# A minibinder on the helical face of a GyrI-like protein

The surface covered by the binder is a largely helical patch of a GyrI-like domain-containing protein from Derxia, bordered by loops and strands. It mixes aromatic and aliphatic side chains with histidines and arginines.

Target sequence: METVPEVVRHPGFTAFGLAVRTSPDIEALPARARIGEVWRQFHLRALPFHLRANGENGRIVAVRHDFENGGIGAFTATVGVQLRRAYRLPDGLVEVRVSAGEYLRFSHRGQGALALARLWREATEFFKHPRHPLAFRFERAYTAEFECYGKADRSELYIAVKRKLGVPV

Starting binder, 66 residues: LLEGIEISDLPRPDDEVRARPADPATVEVTADGRVVARFAAEVLRREGITAEQVAAYMRHAASLYR

The predicted pose of the binder on its target:
């Protein structure tokens, strides 16, 4: 079954969590990859429970942001919980603000690392080897890209985009 | 921070994860019989979290940190 991304206007949000600076080259090496360890610490420290105790049952998100040199340089990955405010935070957590705007949403049945890896591969191929009309009309904005979970049996990946303009007014 | 949540390990992806009462005050999470977490029943009740949701959380955590 072929995944077709949807154009969505996302209102933006704030999240709090653990962050790490990394890059595509680092993440491609399993022995050096950093994002998995952030997830491990996020769960071992029971951070979703502590963060949700701030009064909101926010969803767990993983946000990539602060990109350098488009998609080939360093970026920050933050694993956290969507909350408008956090009155108390464990030490070492950061706030990330995800901008409102247009996103392409990729989704699949299933959850966990394999489902997310599939979504990232599909999103990468979607833009790198464009075949769908949307891939000709949109380009990655490199402002924010985030994973989140919809229903229990689905995973979603949001890629910030901007429209390719033909001619300025 | 919440008291009464102790996660000592994460399940492996293939582990059978269960959460069940171990005594009146504690819910234990096991992964193929190995205890990987303990949750105070009072905290779960106060936060509106069921044992099934705890088990689902631990399964999800196991699947994400590779």
């Amino acid at each position: 079954m072929e995944t077709v991304p949807e154009v969505v206007r996302h209102p933006g949000f704030t999240a709090f969590g653990l962050a790490v600076r990394t890059s595509p080259d680092i993440e491609a090496l399993p022995a050096r990859a950093r994002i998995g360890e952030v997830w491990r610490q996020f769960h071992l420290r029971a951070l979703p429970f502590h963060l949700r105790a701030n009064g909101e049952n926010g969803r767990i998100v993983a946000v990539r942001h602060d990109f350098e040199n488009g998609g080939i340089g360093a970026f920050t990955a933050t694993v956290g919980v969507q909350l408008r405010r956090a009155y108390r935070l464990p030490d070492g957590l950061v706030e990330v603000r995800v901008s409102a705007g247009e996103y392409l949403r990729f989704s699949h049945r299933g959850q966990g690392a394999l489902a997310l890896a599939r979504l990232w591969r599909e999103a990468t191929e979607f833009f790198k080897h464009p075949r769908h009309p949307l891939a000709f009309r949109f380009e990655r904005a490199y402002t924010a890209e985030f994973e989140c979970y919809g229903k229990a049996d689905r995973s979603e990946l949001y890629i910030a985009v901007k429209r390719k303009l033909g001619v300025p007014v | 921070l919440l008291e009464g949540i102790e996660i000592s390990d994460l399940p492996r992806p293939d582990d059978e994860v269960r959460a069940r009462p171990a005594d009146p005050a504690t819910v234990e999470v096991t992964a193929d019989g190995r205890v990987v977490a303990r949750f105070a029943a009072e905290v779960l009740r106060r936060e509106g979290i069921t044992a099934e949701q705890v088990a689902a959380y631990m399964r999800h955590a196991a699947s994400l940190y590779r």

All structures and outcomes here are computed, and each verdict rests on a score for the predicted interface, with no experiment behind it. Every candidate makes one or more changes to the baseline, the best binder so far.

## The N-terminal segment and strands

Leu2His/Ile5Val/Leu10Ile is inferior to the starting design by the score. In the baseline, Leu2 touches the target's Ala53 and forms a backbone hydrogen bond to its His50. Ile5 rests on the target's Phe49, and Leu10 on its Arg40, His43 and Leu44. The candidate cannot be placed with confidence, perhaps because these nonpolar contacts need the original side-chain shapes.

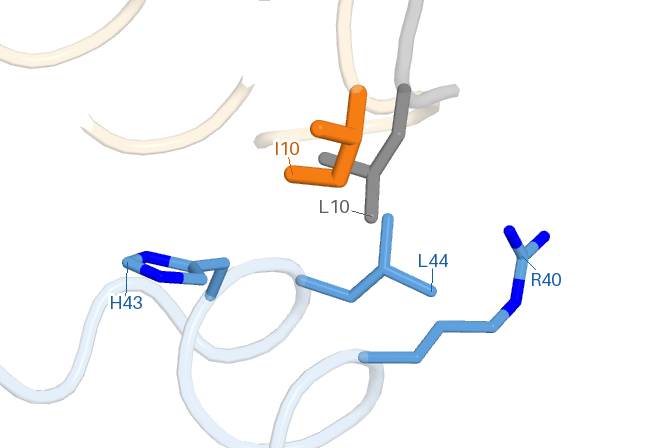
Leu10Ile beside the target's Arg40, His43 and Leu44, with the old side chain gray, the new one orange and target residues blue. The close-ups each come from a single predicted structure, whose polar contacts are dashed; the description keeps to bonds found in a majority of the models.

Ile7Val/Phe39Leu/Arg66Thr also weakens predicted binding. The binder's Ile7 lies against the target's Leu44 and Ala46, its Phe39 meets the target's Phe49, and its Arg66 only grazes the surface. Shrinking the two hydrophobic side chains could leave gaps, but no reliable complex emerges to show this.

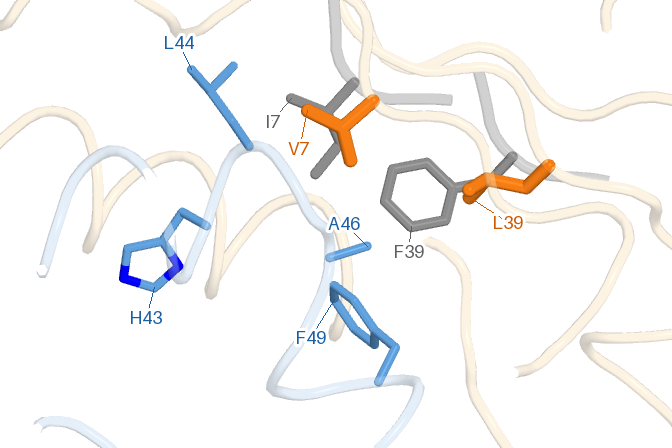
Ile7Val and Phe39Leu with the target's Leu44, Ala46 and Phe49.

Pro21Leu/Ala56Glu is a better predicted binder and becomes the baseline. Neither position, in the second strand and second helix respectively, touches the target consistently before or after. The contacts therefore leave the gain unexplained.

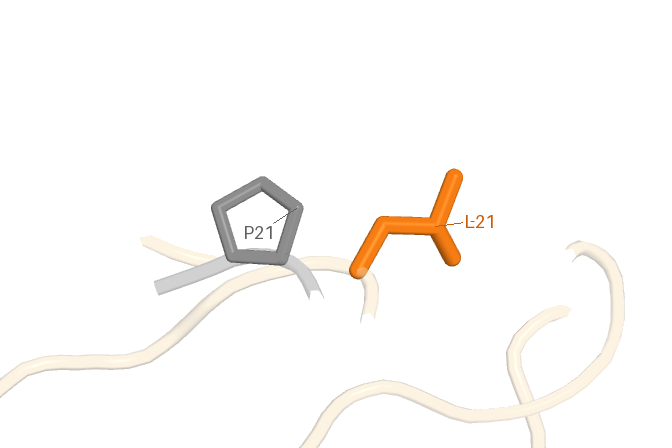
Pro21Leu, with no target residue near enough to be drawn.

## The second helix and the rim

With Tyr57Val/Arg66Ala, predicted affinity falls sharply. The binder's Tyr57 covers the target's His43, Pro48 and Phe49 and hydrogen-bonds to that histidine, while Arg66 now leans on the target's Gly36 and Ala113. Both replacements are smaller and lack polar side-chain groups, and the candidate has no dependable pose.

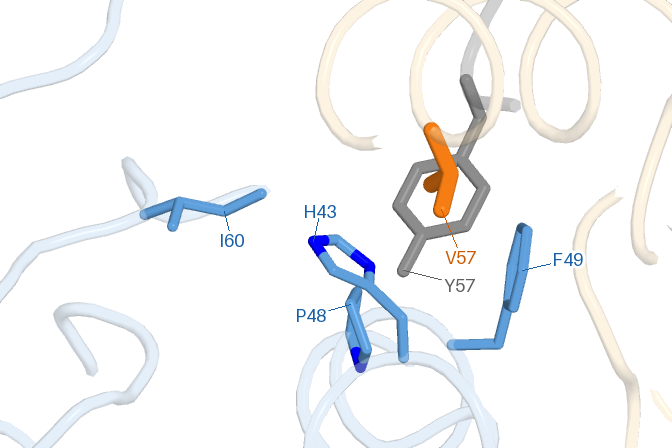
Tyr57Val among the target's His43, Pro48 and Phe49.

Glu47Asp/Ala61Leu is a much poorer predicted binder. Glu47, in the binder's first helix, merely brushes the target's Ala53, whereas Ala61, in the second, sits against the target's His43. Leucine may crowd that spot, though the uncertain placement and the paired change leave the cause open.

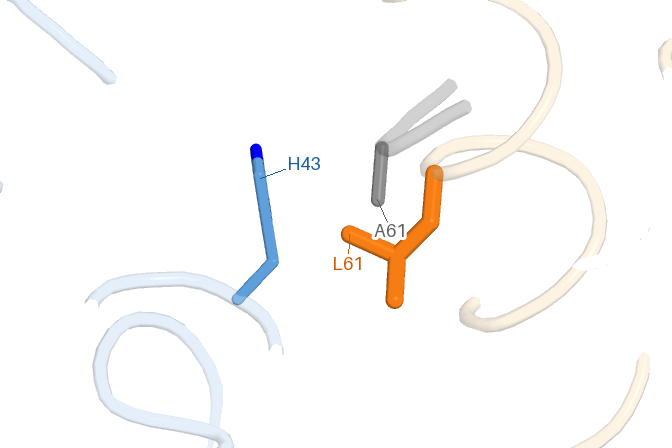
Ala61Leu next to the target's His43.

Predicted binding is far weaker for Leu1Glu/Leu2Val. The binder's Leu1 lies on the target's His50 and Pro90, and Leu2 reaches its Phe49 and Ala53 while keeping the backbone bond to His50. A carboxylate and a shorter side chain plausibly suit this largely nonpolar rim less well, but no convincing pose is available to check.

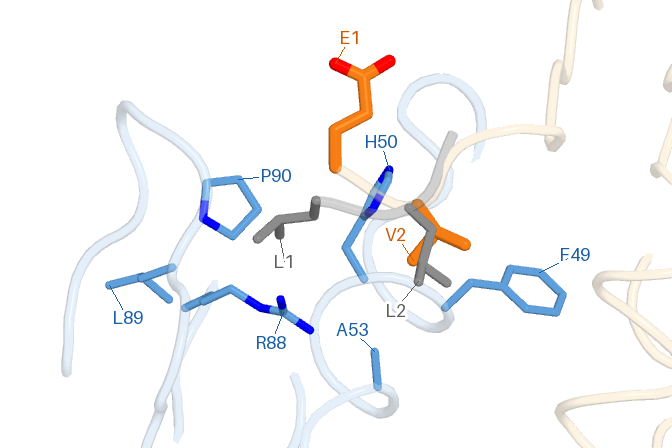
Leu1Glu and Leu2Val near the target's Phe49, His50, Ala53 and Pro90.

Ala61Met alone is inferior by the score. Where alanine touches only the target's His43, methionine also reaches Trp39 and Phe42, and the binder's Ile7 and Met58 come against His43 too. However, the binder's Leu2 and Ile49 leave the target's Phe49, and its Tyr57 loses the hydrogen bond to His43. The longer side chain appears to win local contact by unsettling the fit elsewhere.

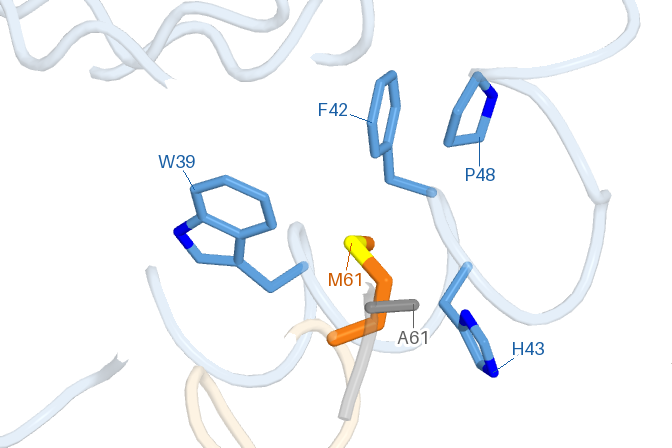
Ala61Met with the target's Trp39, Phe42 and His43.

Ser8Thr/Tyr57Val/Arg66Ala raises predicted affinity greatly and is the new baseline. Val57 keeps the tyrosine's contacts with the target's Pro48 and Phe49 but releases His43. The binder's His60 now hydrogen-bonds to that histidine and rests on the target's Trp39. The binder's Val54 gains contact with the target's Phe49 as Leu2 loses it, and Ala66 only skims the target's Ala113. Removing the tyrosine ring may let the helix settle differently.

Yet the same changes at 57 and 66 fared badly without Ser8Thr, so threonine makes the difference in this combination. The contacts do not say why: Ser8 scarcely reaches the target's Leu44, and Thr8 has no lasting contact.

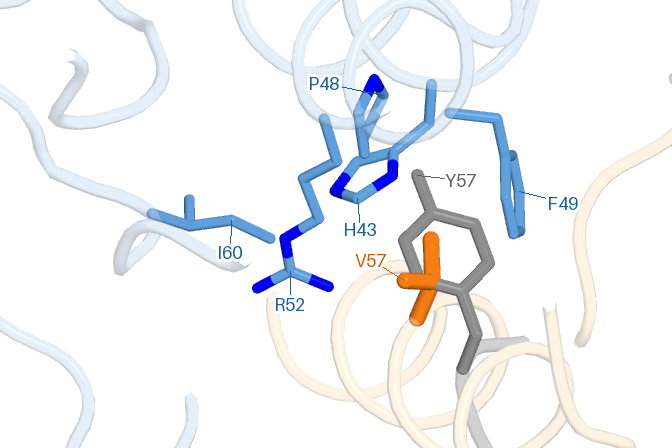
Tyr57Val with the target's His43, Pro48, Phe49 and Arg52.

Ala61His/Leu64Phe is greatly inferior by the score. The binder's His61 adds a hydrogen bond to the existing contact with the target's His43. Phe64 extends the leucine's reach from the target's Trp39 to Gly112, Leu116 and Tyr149. These extra contacts do not account for the decline, although bulk at 61 would fit the earlier results.

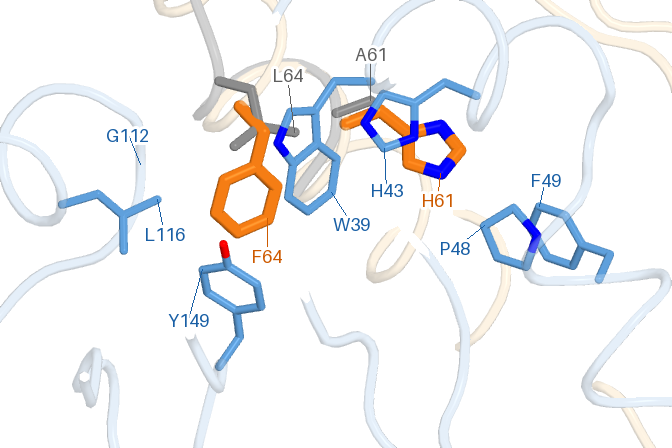
Ala61His and Leu64Phe with the target's Trp39, His43, Leu116 and Tyr149.

## Around the target's Phe49, His43 and Pro90

Ile49Lys/Gln53Asn makes predicted binding much weaker. The binder's Ile49, in a loop, lies on the target's Phe49, while Gln53 is only just within reach of the target's Asn57. The candidate's position is unresolved, but putting a charge into the hydrophobic cluster around the phenylalanine is a likely cost.

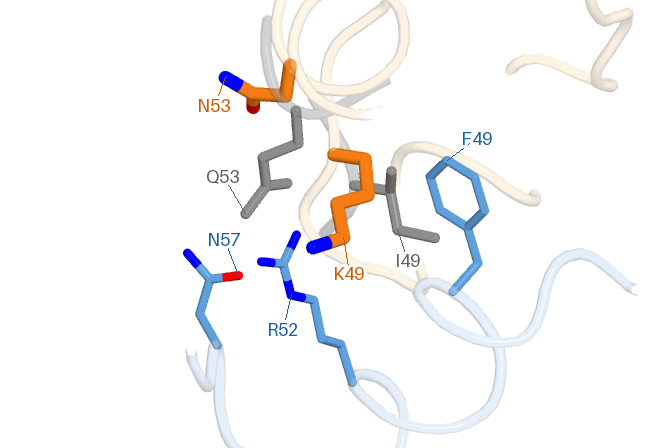
Ile49Lys and Gln53Asn, overlaid on the baseline's pose, near the target's Phe49, Arg52 and Asn57.

Ala61Val by itself causes a steep fall in predicted affinity, and no trustworthy pose remains. Valine branches close to the backbone, which suits a helix poorly and adds bulk where alanine meets the target's His43. Together with the leucine, methionine and histidine candidates, this suggests the position needs a small side chain.

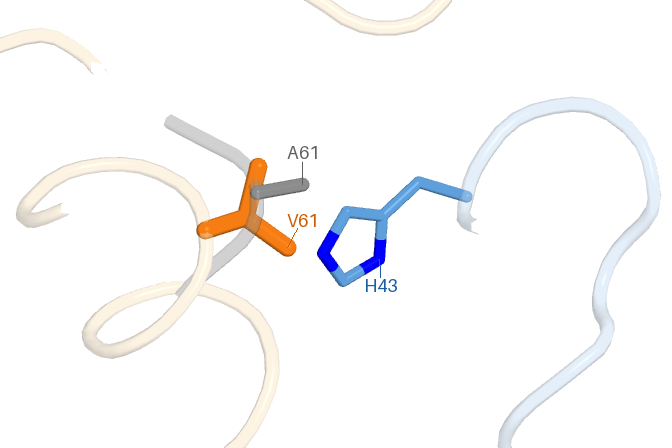
Ala61Val, overlaid on the baseline's pose, beside the target's His43.

Leu1Val is superior by the score and is carried forward. Valine stays on the target's Pro90 but gives up the leucine's contact with His50. Elsewhere, the binder's Glu56 forms a salt bridge with the target's Arg52. A shorter nonpolar terminus may permit a small shift that brings those charges together.

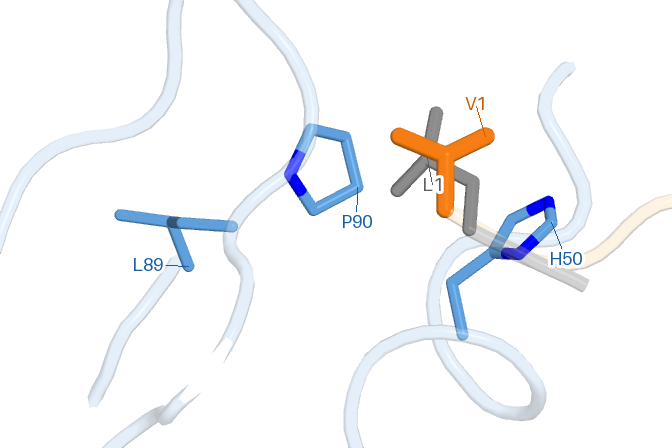
Leu1Val with the target's His50, Leu89 and Pro90.

Phe39Met/Glu56Val is a far poorer predicted binder. It removes the binder's aromatic partner for the target's Phe49 along with the carboxylate that pairs with the target's Arg52. Either loss could matter, and the complex is too uncertain to separate them.

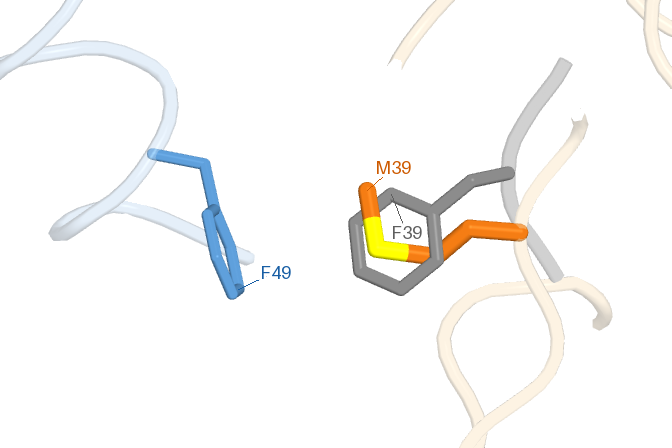
Phe39Met, overlaid on the baseline's pose, next to the target's Phe49.

For Val54Trp, predicted binding weakens greatly. The binder's Val54 fits against the target's Phe49, which several other binder side chains already surround. The large indole probably has no room there, an inference made without a credible pose.

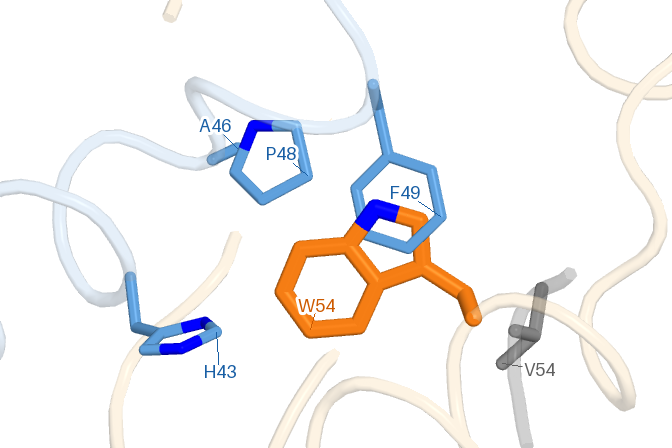
Val54Trp, overlaid on the baseline's pose, among the target's His43, Ala46, Pro48 and Phe49.

Val1Ala/Glu47Asn/Val57Ile is far inferior by the score. The changes trim the side chain on the target's Pro90, neutralize one that hardly meets its Ala53, and enlarge the one on its Pro48 and Phe49. The candidate is not docked with any certainty, and no single change can be blamed.

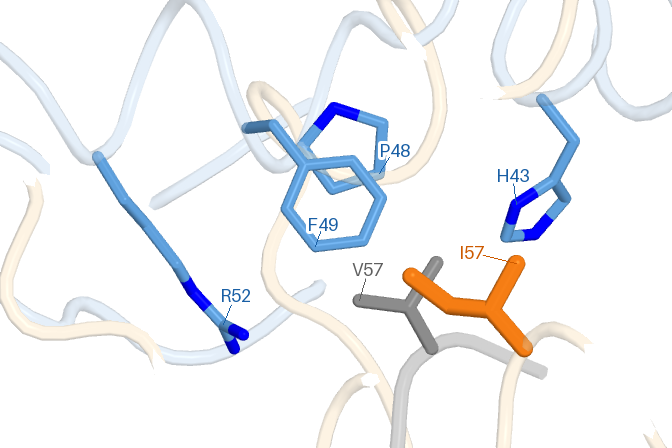
Val57Ile, overlaid on the baseline's pose, with the target's His43, Pro48 and Phe49.

Predicted affinity falls with Ile49Met/Gln53Trp/Ser63Gln. The binder's Met49 stays on the target's Phe49 and adds Arg52. Trp53 touches both, giving up the hydrogen bond that glutamine now makes to the target's Asn57. Gln63 retains the backbone bond to the target's Ala113 but loses serine's contact with Gln111.

Elsewhere the binder gains a backbone bond from Gly48 to the target's Arg52, and packing of Met58 on the target's Phe49 and Leu64 on its Tyr149. The Glu56 salt bridge disappears, however, as do the binder's Ile5 contact with Phe49 and its His60 packing on His43. The new interactions seem not to repay those displaced.

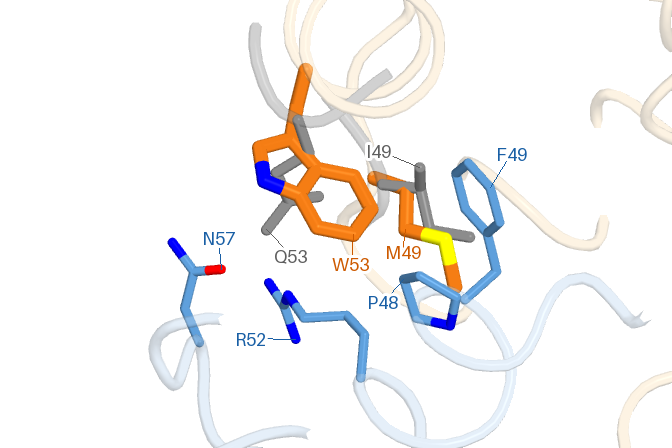
Ile49Met and Gln53Trp with the target's Phe49, Arg52 and Asn57.

## The interface as a whole

The best design carries Leu1Val/Ser8Thr/Pro21Leu/Ala56Glu/Tyr57Val/Arg66Ala. Its predicted binding is far stronger than that of the starting design, and its interface is modelled with confidence.

Final sequence: VLEGIEITDLPRPDDEVRARLADPATVEVTADGRVVARFAAEVLRREGITAEQVAEVMRHAASLYA

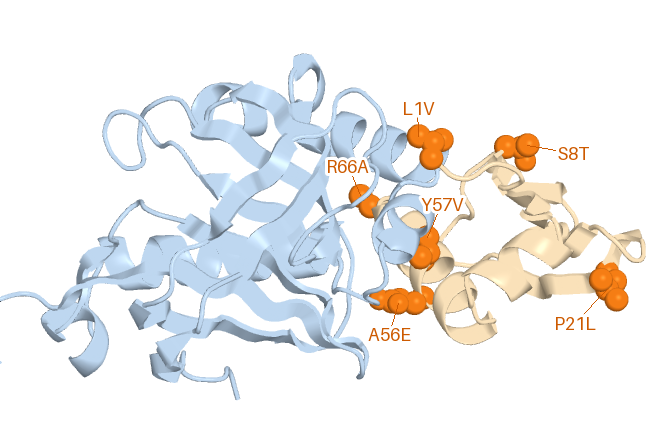
The final complex, with the target pale blue, the binder pale orange and side chains that differ from the start as orange spheres.

The predictions favor a closely fitted hydrophobic collar around the target's Phe49, made by the binder's Ile5, Phe39, Ile49, Val54 and Val57. The binder's Ile7 and Leu10 extend this nonpolar surface over the target's Leu44. At the target's His43 they favor a small binder residue, Ala61, with His60 supplying a hydrogen bond and joining Leu64 on the target's Trp39.

At the rim, the preferred binder has a compact nonpolar Val1 on the target's Pro90, an acidic Glu56 facing its Arg52 and a polar Gln53 meeting its Asn57. Backbone bonds run from the binder's Leu2 and Ser63 to the target's His50 and Ala113, respectively. The binder's Val57 and Ala66 are supported only in the company of Thr8.

The clearest things to avoid are a side chain larger than alanine at binder position 61 and tryptophan at 54. Introducing charge at 1 or 49 and replacing Phe39 also look unfavorable, though these were tried only alongside other changes. On this surface the predictions appear to reward a close overall fit more than added contacts.